Antibody Fv substitutions against a DsbD N-terminal domain

A loop cysteine, flanked by leucines and offering its backbone for hydrogen bonding, marked this site on a thiol:disulfide interchange protein DsbD N-terminal domain-containing protein from Acidobacteriota. All structures and binding outcomes here were predicted by computation, and none was measured.

Target sequence: MEPAARGSSFQIAVVMNIRPGFHVNAREKSEEYLIATDLKAQLPSGFRSGEVVYPKGKLEAFAFSKKPLNVYQGTVILRLPVDALATAPPGEQHIPLKLRYQACSTELCLPPTTLPLDAAVNIAASASEARPAHSEIFSHR

Starting Fv: VH: EVQLLESGGGLVQPGGSLRLSCAASGFTFEKYIFSWVRQAPGKGLEWVSAIAPYGGKTYYADSVKGRFTISRDNSKNTLYLQMNSLRDEDTAVYYCAKYSVFFGSEEFADWGQGTLVTVSS VL: DIQMTQSPSSLSASVGDRVTITCQASQDILSLLNWYQQRPGKAPKLLIFEASSLQTGVPSRFSGSGSGTDFTFTISSLQPEDIATYYCQQLLTVPWTFGQGTKLEIK

Backbone model:
Amino acid sequence: MEPAARGSSFQIAVVMNIRPGFHVNAREKSEEYLIATDLKAQLPSGFRSGEVVYPKGKLEAFAFSKKPLNVYQGTVILRLPVDALATAPPGEQHIPLKLRYQACSTELCLPPTTLPLDAAVNIAASASEARPAHSEIFSHR
Amino acid sequence: EVQLLESGGGLVQPGGSLRLSCAASGFTFEKYIFSWVRQAPGKGLEWVSAIAPYGGKTYYADSVKGRFTISRDNSKNTLYLQMNSLRDEDTAVYYCAKYSVFFGSEEFADWGQGTLVTVSS
Amino acid sequence: DIQMTQSPSSLSASVGDRVTITCQASQDILSLLNWYQQRPGKAPKLLIFEASSLQTGVPSRFSGSGSGTDFTFTISSLQPEDIATYYCQQLLTVPWTFGQGTKLEIK
């Protein structure tokens, strides 16, 4: 994990590794009754975020659905751009995240789940070149 | 009220055929997964077959593949099991079972009362 | 195929006792597990779905817990009408296999 400079921007990457045989609904869901993948951050003082960048889903046919569903499968990366403001405390900071998703197999759907996550970021005490930092979060649903 | 009523069981010789029916009422038939589960006398439950909602994909246990055919008629709210080339080991009570696609559902599964199939010379 | 192993295969207990039955899957099945009660001469009845969720109309003395490979079914205070064989079933992949069953008797 690399220090982020005050007054700079970095990205938190959430890596979803979806169990083979399962999928989750993409951000742009196909059906109203489905629960879309959604990432939210509870940013501490000294930080603010942009909008989460969601990858495009793929339309897939499943035995339980009349219509193809827009889904994520395999490894999927969600990106949250974050600004470290001039008031950001130096040192290791923790940004709580919540990932909501609904996982289905080819035959059955699980209830929606909200997974708490934590992104650790080091904030430099003085201006310096910062590299993107991320935390990898593993989904096994 | 969910009701599942199996019929069509009986005595048949090895190599013979039977067609089981499961008449359903009290719910929207086409939205659910259906399964056949059997129980040999004095034995445990054995999954036999399932059919997905709508015009659905079919699934079979290895012990019955090629001999049994599951089907559904959504206009008649009826599930079927066509059993061909019957063997002594197919002797069992056959149950139909309804399963929700969504585990979050309060009423995930319901079962019928079963129909007895006896395969004997 | 996923094998489901129940323990014990049979059990005797007194009215009012706490009864525990376990089910072990040969591989991770998440929480995709149901528990059924089959009274003598009757069809199976769903008691617990998704490892721990109580089916509508099932008495609260019945409960389930566990995830992954190890699952537990509990009757908190055994009643005379609970004489039955109990089965677990995994629903992760077809074939949706059952455990061998646990026969419960009252002393």
């Amino acid at each position: 994990m690399e220090p982020a400079a005050r007054g700079s921007s970095f990205q938190i990457a959430v890596v979803m590794n979806i169990r083979p045989g399962f999928h989750v609904n993409a951000r742009e869901k196909s059906e109203e009754y489905l629960i879309a993948t959604d990432l939210k951050a509870q940013l501490p003082s000294g930080f603010r975020s942009g909008e989460v960048v969601y990858p495009k889903g793929k339309l897939e046919a499943f035995a339980f659905s009349k219509k193809p569903l827009n889904v994520y499968q395999g490894t999927v990366i969600l990106r949250l751009p974050v600004d470290a403001l001039a008031t950001a405390p130096p040192g290791e900071q923790h940004i709580p995240l919540k990932l909501r998703y609904q996982a289905c197999s080819t035959e059955l759907c699980l209830p929606p789940t909200t997974l708490p996550l934590d992104a650790a970021v080091n904030i430099a005490a003085s201006a310096s070149e910062a590299r993107p930092a991320h935390s990898e979060i593993f989904s096994h649903r | 009220e969910v009701q599942l009523l199996e019929s069509g069981g009986g005595l048949v010789q090895p190599g013979g055929s039977l067609r089981l029916s499961c008449a359903a009422s009290g719910f929207t038939f086409e939205k659910y997964i259906f399964s056949w589960v059997r129980q040999a006398p004095g034995k445990g439950l054995e999954w036999v077959s399932a059919i997905a909602p709508y015009g659905g994909k079919t699934y079979y246990a290895d012990s019955v593949k090629g001999r049994f055919t599951i089907s559904r008629d959504n206009s008649k709210n009826t599930l079927y099991l066509q059993m061909n080339s019957l063997r002594d080991e197919d002797t069992a009570v056959y149950y139909c079972a309804k399963y929700s696609v969504f585990f979050g559902s309060e009423e995930f599964a319901d079962w019928g009362q079963g129909t007895l199939v006896t395969v004997s010379s | 195929d996923i094998q489901m192993t129940q323990s014990p295969s049979s059990l005797s207990a007194s009215v009012g006792d706490r009864v525990t039955i376990t089910c072990q899957a040969s591989q991770d099945i998440l929480s995709l597990l149901n528990w059924y009660q089959q009274r003598p001469g009757k069809a199976p009845k769903l008691l617990i779905f998704e490892a721990s969720s109580l089916q509508t109309g099932v008495p609260s003395r019945f409960s389930g817990s566990g995830s992954g490979t190890d699952f537990t079914f509990t009757i908190s205070s055994l009643q005379p009408e609970d004489i039955a064989t109990y089965y677990c079933q995994q629903l992760l992949t077809v074939p949706w296999t059952f455990g061998q069953g646990t026969k419960l008797e009252i002393k």

Numbering is sequential along each chain. H: and L: mark the antibody's heavy and light chains, and unprefixed residues belong to the target.

In the starting model, CDR-H3 paired its backbone with Cys109, while side chains from both antibody chains gathered around Leu108. CDR-H2 lay against the loop from Ala63 to Lys66, and CDR-L1 reached Arg19 and Phe22. This design was the first lead, and each variant was built from and compared with the current lead.

Variant 1 combined H:Y54R, L:E50V and L:L91E, at residues that had touched Lys66, Pro111 and Leu108, respectively. It ranked far worse and gave no reliable pose. An arginine beside Lys66 and a carboxylate against Leu108 were both plausible liabilities, though neither was tested alone.

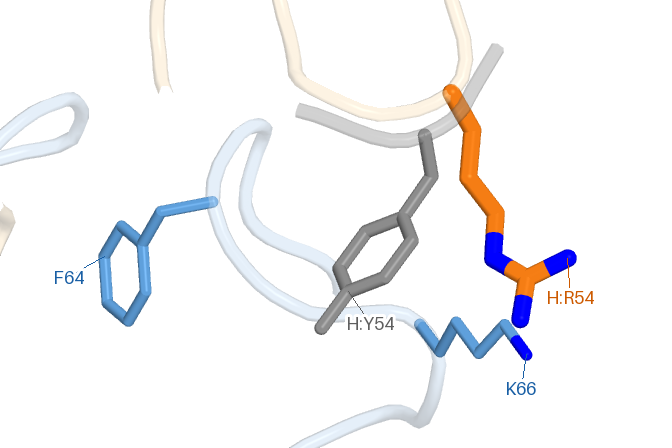
H:Y54R near Phe64 and Lys66, laid onto the earlier design's pose, with the old side chain gray, the new one orange and target residues blue. Each close-up shows one of several predicted models, with close polar atoms joined by dashes; the discussion ignores those that don't recur across predictions.

Variant 2 carried only L:D28W, replacing the CDR-L1 aspartate that formed a salt bridge with Arg19. The prediction put it behind the lead, and its placement was uncertain. Tryptophan cannot supply a negative charge, so losing the ion pair was the likely cost.

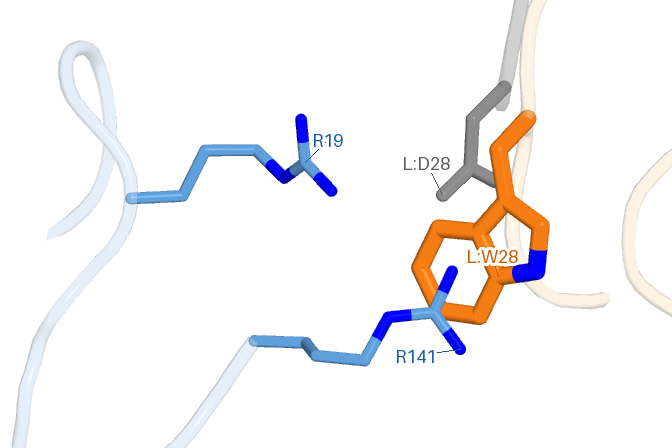
L:D28W with target residues Arg19 and Arg141.

Variant 3 introduced L:V94F in CDR-L3, where the valine had made no consistent target contact. It came out ahead in the prediction and became the current lead. The phenylalanine rested against Glu107, suggesting that the longer side chain spanned a gap that valine could not. Although glutamate ends in a charge, its methylene groups offer a surface for a ring.

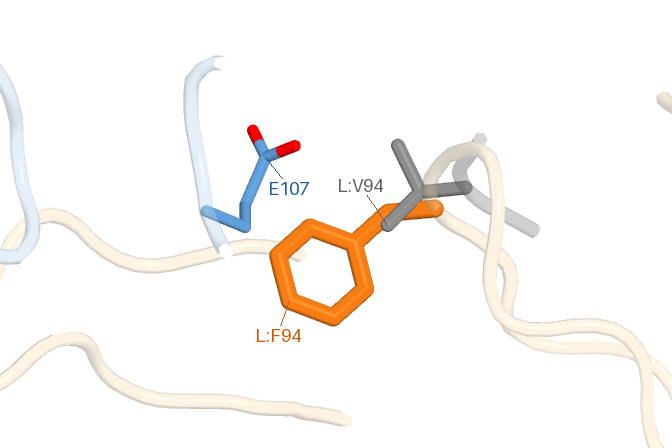
L:V94F with target residue Glu107.

Variant 4 brought together H:G55L, H:F103L, H:G104S and H:E106K. Of the old residues, only H:Phe103 had engaged the target, touching Leu108 and Leu110 and bonding to the Cys109 backbone. The set was predicted to be advantageous, and all four substitutions were carried forward. H:Leu103 kept those interactions and also reached Pro111, as did H:Ser104, while L:Leu32 largely withdrew from Leu110. H:Leu55 and H:Lys106 made no steady contact. A closer CDR-H3 fit around Pro111 may have helped, but the credit could not be divided.

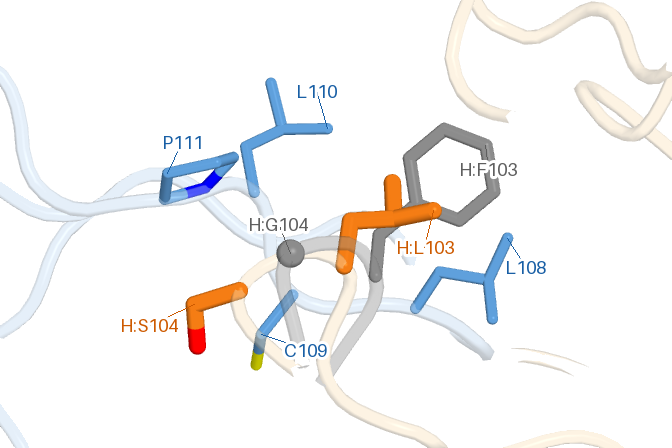
H:F103L and H:G104S with Leu108, Cys109, Leu110 and Pro111.

Variant 5 tested H:L55N, H:V101F and H:F102S. H:Leu55 had been free of the target, H:Val101 had touched Phe64 and paired with the Cys109 backbone, and H:Phe102 had lain against Tyr33 and Cys109. Weaker binding was predicted, so the lead stood. H:Phe101 kept the valine's interactions and added packing with Tyr33 and Cys109, but H:Ser102 only grazed the cysteine. H:Asn55 met Ala63, CDR-H2 rearranged its contacts, and H:Ser104 lost Pro111. Moving the ring one position along may have unsettled the neighbouring loops.

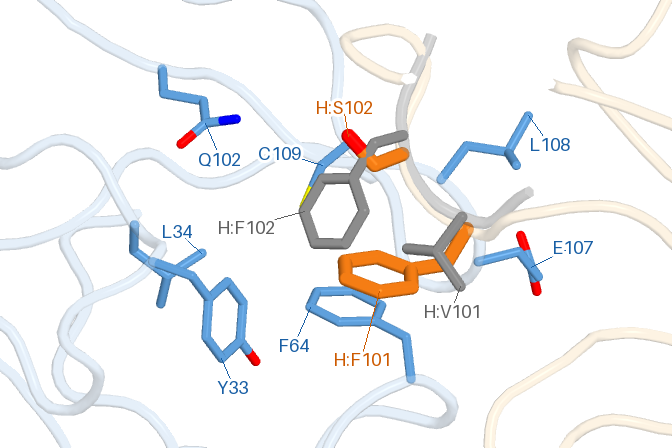
H:V101F and H:F102S among target residues including Tyr33, Phe64 and Cys109.

Variant 6 contained H:E30Y, H:Y54H, H:Y59F and H:L103F. In the lead, H:Glu30 formed a salt bridge with Lys66, H:Tyr54 lay along Phe64, Ser65 and Lys66, H:Tyr59 brushed Ala63 and Glu107, and H:Leu103 sat against Leu108, Leu110 and Pro111. The combination was predicted to be severely damaging, and no dependable complex emerged. Removing the charge partner of Lys66 while shrinking the ring beside it may have loosened that edge.

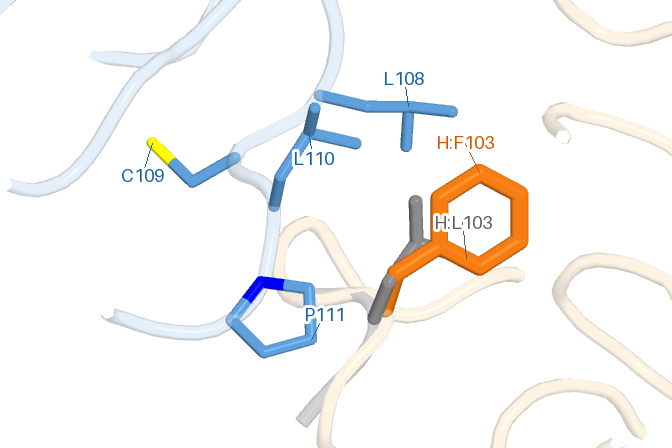
H:L103F beside the target segment from Leu108 to Pro111.

Variant 7 made the substitutions H:F108L, L:L32F and L:L92T. H:Phe108 had contacted the target's Leu108, L:Leu92 had contacted Phe22, and L:Leu32 had skimmed Phe22, Leu108 and Leu110. This variant fell far behind in the prediction, without a trustworthy pose. Smaller side chains at H:108 and L:92 could have uncovered hydrophobic surface, and a ring at L:32 could have crowded it.

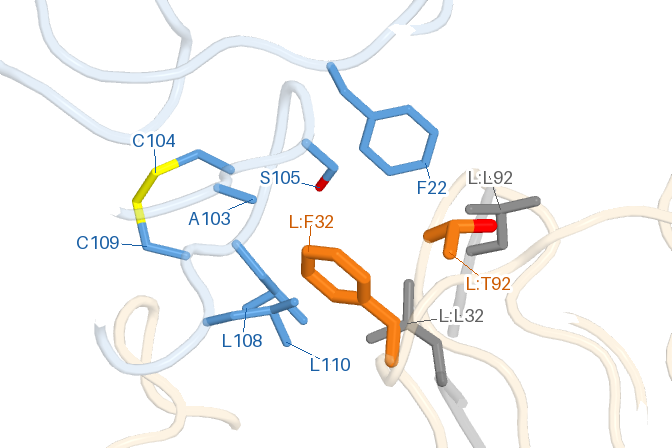
L:L32F and L:L92T near target residues including Phe22, Leu108 and Leu110.

Variant 8 joined H:I33F with the reversions H:L103F and H:S104G. H:Ile33 had only brushed Glu107 and Leu108, whereas H:Leu103 and H:Ser104 both reached Pro111. It was predicted to bind much more weakly. H:Phe33 met Glu107, and H:Phe103 kept Leu110 and the Cys109 backbone bond, but neither reverted residue held Pro111. L:Asp28 also lost a hydrogen bond to Arg19 involving the backbone. The thinner CDR-H3 packing may have contributed, although H:I33F could share the blame.

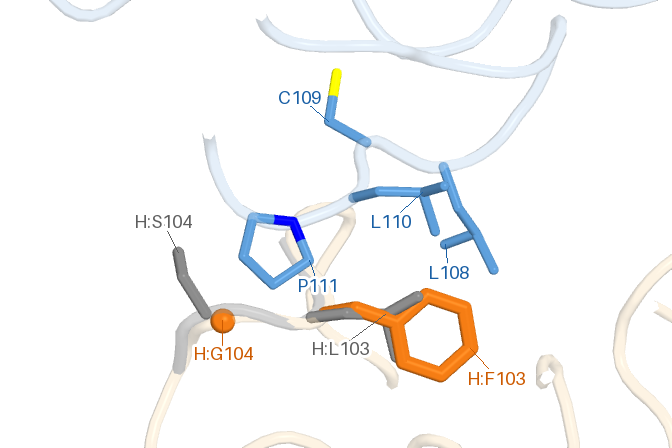
H:L103F and H:S104G with Leu108, Cys109, Leu110 and Pro111.

Variant 9 comprised H:A52L, H:Y54E, H:L103I and L:L92M. The old residues had touched Ala63, the Phe64 to Lys66 stretch, the Leu108 to Pro111 stretch and Phe22, in that order. Its ranking was far worse. H:Ile103 retained Leu108 and the Cys109 bond but lost Leu110 and Pro111, perhaps because isoleucine branches closer to the backbone. H:Leu52 met Glu107 instead of Ala63, while H:Glu54 and L:Met92 kept their predecessors' partners. Contacts gained elsewhere with Ala63 and Leu34 came with loss of the H:Glu30 salt bridge and the backbone bond between L:Asp28 and Arg19.

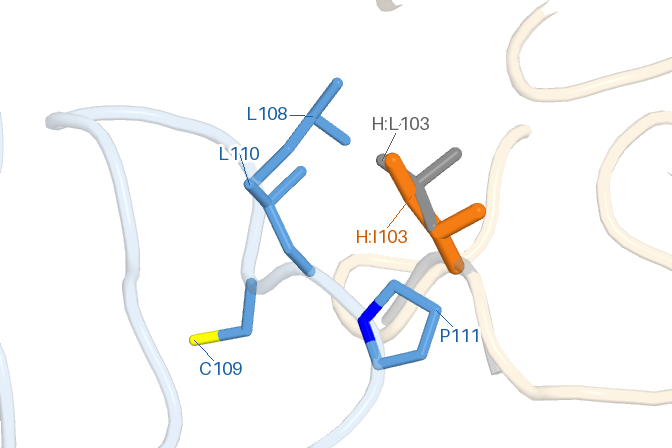
H:L103I with Leu108, Cys109, Leu110 and Pro111.

Variant 10 grouped H:P53L, H:Y59N, H:L103I and L:L32Y. H:Pro53 had rested on Phe64 and H:Leu103 on the residues around Cys109, while H:Tyr59 and L:Leu32 made only glancing contact. The prediction placed it far behind the lead and could not settle on a pose. Losing the proline's constraint on CDR-H2 was one possible cause, and the altered branching at H:103 another.

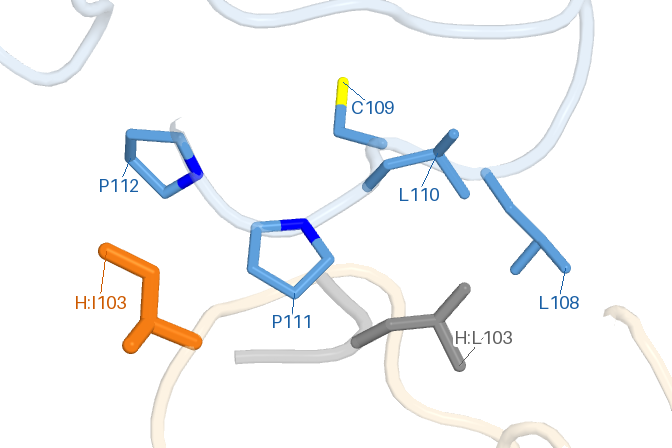
H:L103I laid onto the earlier design's pose, beside Leu108 through Pro112.

Variant 11 carried H:I33G, H:L55I, H:L103F and L:D28F. H:Ile33 had grazed Glu107 and Leu108, H:Leu55 had no regular partner, H:Leu103 lay along the Cys109 segment, and L:Asp28 held Arg19. Much weaker binding was predicted, with the complex left undefined. As in variant 2, an aromatic residue had displaced the charge partner of Arg19, though the other substitutions may have added to the cost.

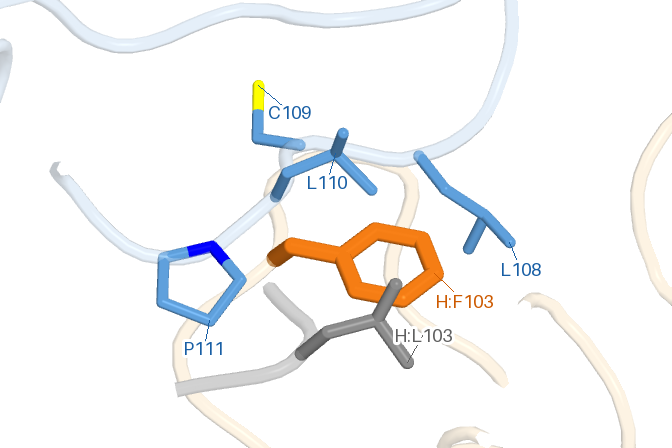
H:L103F laid onto the earlier design's pose, beside Leu108 through Pro111.

Variant 12 combined H:I33Y, H:Y54G, H:S105D and L:S31T. H:Tyr54 had covered Phe64 to Lys66, H:Ile33 had lightly touched Glu107 and Leu108, and neither serine had a steady contact. It ranked far below the lead and yielded no reliable structure. Stripping away the H:54 side chain removed the most established contact of the set, making it a reasonable suspect.

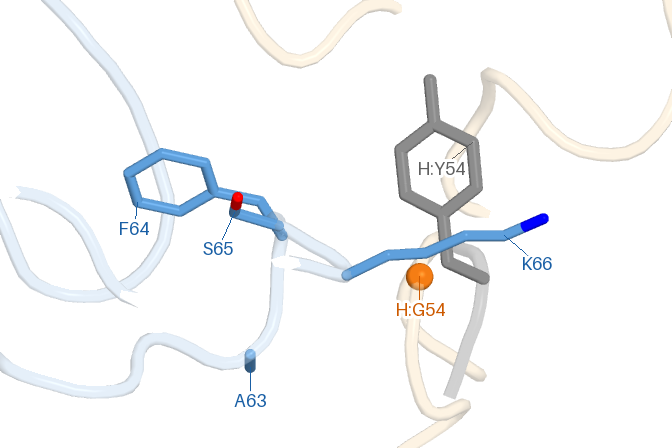
H:Y54G beside Ala63, Phe64, Ser65 and Lys66.

Variant 13 introduced H:E30Y, H:V101L, H:S104M and L:L32V. H:Glu30 had paired with Lys66, H:Val101 with Phe64 and the Cys109 backbone, and H:Ser104 with Pro111, while L:Leu32 skimmed the nearby hydrophobic surface. These substitutions were predicted to be highly damaging, and the pose was unresolved. Larger side chains at H:101 and H:104 may have obstructed the close approach that backbone pairing requires.

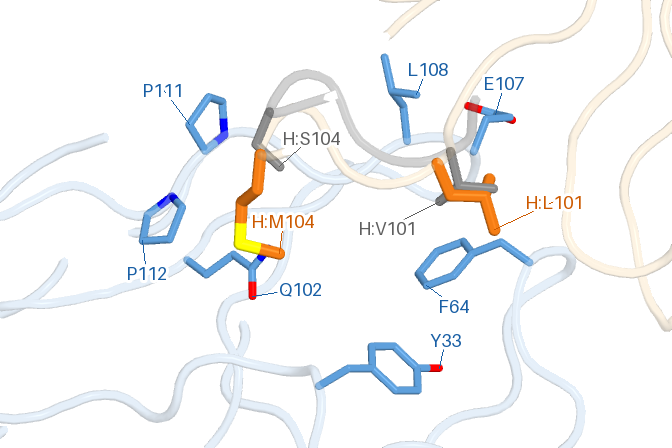
H:V101L and H:S104M among target residues including Phe64, Leu108 and Pro111.

Variant 14 tested H:I33W, L:E50M and L:S53T. H:Ile33 had sat at the fringe of Glu107 and Leu108, L:Glu50 had touched Pro111, and L:Ser53 had no steady partner. It was predicted to bind more tightly and became the current lead. H:Trp33 spanned Ala63, Phe64 and Glu107 and hydrogen-bonded to the Glu107 backbone. L:Met50 met Leu110, L:Trp96 gained Glu107, and L:Thr53 stayed clear. The H:Glu30 salt bridge and the contact between H:Tyr54 and Phe64 were lost. An indole bridging two target loops and a nonpolar partner for Leu110 both plausibly helped, but neither was isolated.

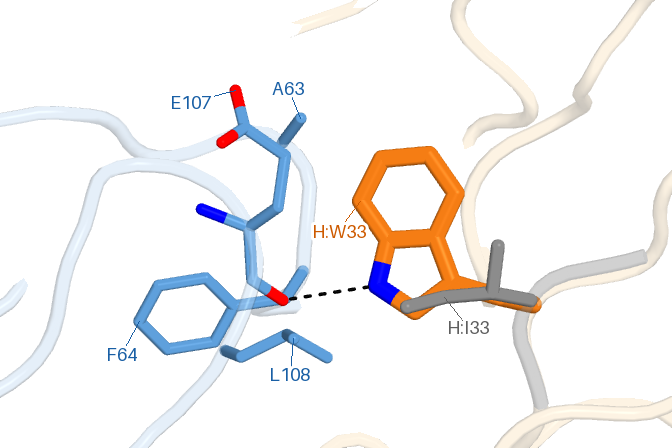
H:I33W with Ala63, Phe64, Glu107 and Leu108.

Variant 15 applied H:Y54G alone, at a tyrosine that now lay against Ser65 and Lys66. It came out behind in the prediction. Glycine scarcely reached Lys66, and H:Trp33 lost Phe64. The ring therefore seemed to provide its own packing and to help keep neighbouring contacts in place.

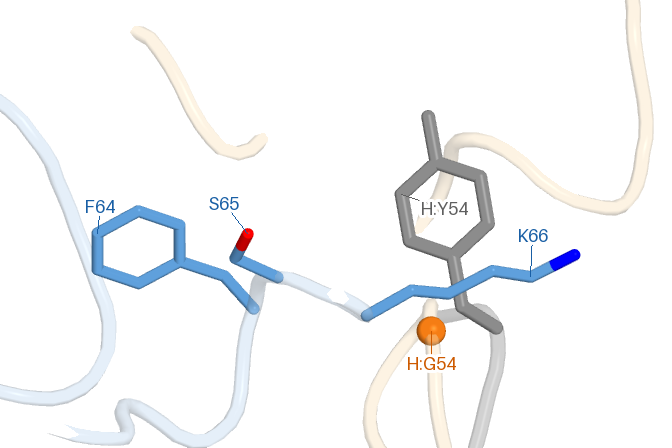
H:Y54G with Phe64, Ser65 and Lys66.

Variant 16 made the single substitution H:P53D, at the proline resting on Phe64. The result ranked far worse. Aspartate still touched Phe64, but H:Trp33 lost that residue and L:Trp96 lost Glu107. A charge against an aromatic face, together with a less constrained CDR-H2, probably disturbed the wider fit.

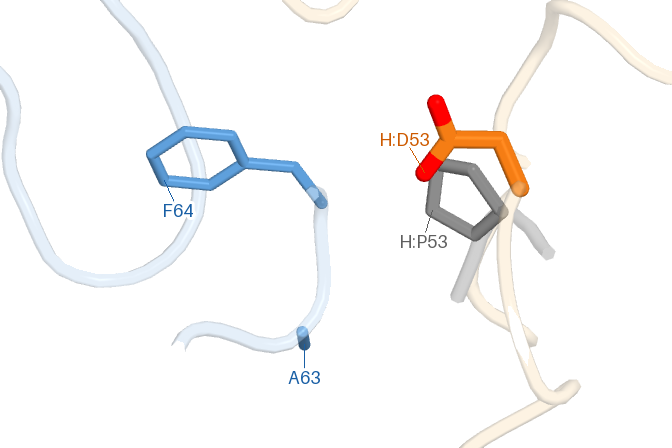
H:P53D with Ala63 and Phe64.

Variant 14 was the best design overall, ranking far better than the start with a confidently predicted interface. It carried H:I33W, H:G55L, H:F103L, H:G104S, H:E106K, L:E50M, L:S53T and L:V94F.

Final Fv: VH: EVQLLESGGGLVQPGGSLRLSCAASGFTFEKYWFSWVRQAPGKGLEWVSAIAPYLGKTYYADSVKGRFTISRDNSKNTLYLQMNSLRDEDTAVYYCAKYSVFLSSKEFADWGQGTLVTVSS VL: DIQMTQSPSSLSASVGDRVTITCQASQDILSLLNWYQQRPGKAPKLLIFMASTLQTGVPSRFSGSGSGTDFTFTISSLQPEDIATYYCQQLLTFPWTFGQGTKLEIK

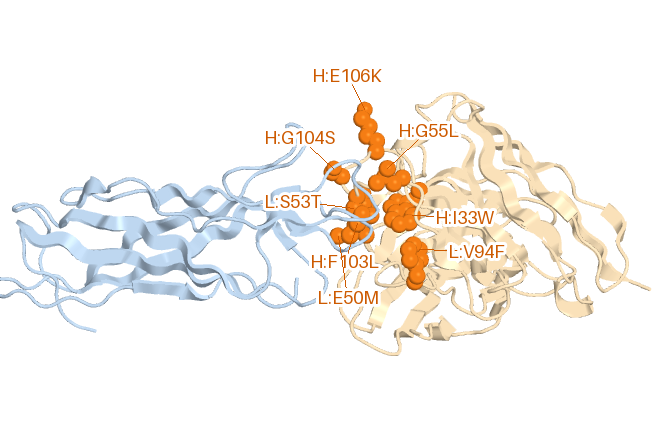
The final complex, with the target pale blue, the binder pale orange and side chains that differ from the start as orange spheres.

The predictions favored backbone pairing with Cys109 through H:Val101 and H:Leu103, surrounded by nonpolar packing. H:Phe102 covered the cysteine, H:Phe108, L:Leu91 and L:Trp96 enclosed Leu108, L:Met50 met Leu110, and L:Leu30 and L:Leu92 covered Phe22. Leucine at H:103 with a small serine at H:104 appeared to suit the surface running to Pro111. Every variant that replaced that leucine with phenylalanine or isoleucine ranked far worse, though always alongside other substitutions.

Single substitutions gave the firmest evidence, favoring an aromatic ring at L:94 against Glu107, an acid at L:28 for Arg19, proline at H:53 against Phe64, and tyrosine at H:54 along Ser65 and Lys66. Tryptophan at H:33 was supported only in combination, and variants with phenylalanine or tyrosine there had ranked poorly, so bulk alone was no guarantee. The predictions argued against removing the charge partner of Arg19, emptying H:54 or placing an acid against Phe64, and more tentatively against charge beside Leu108 or larger side chains at H:101 and H:104.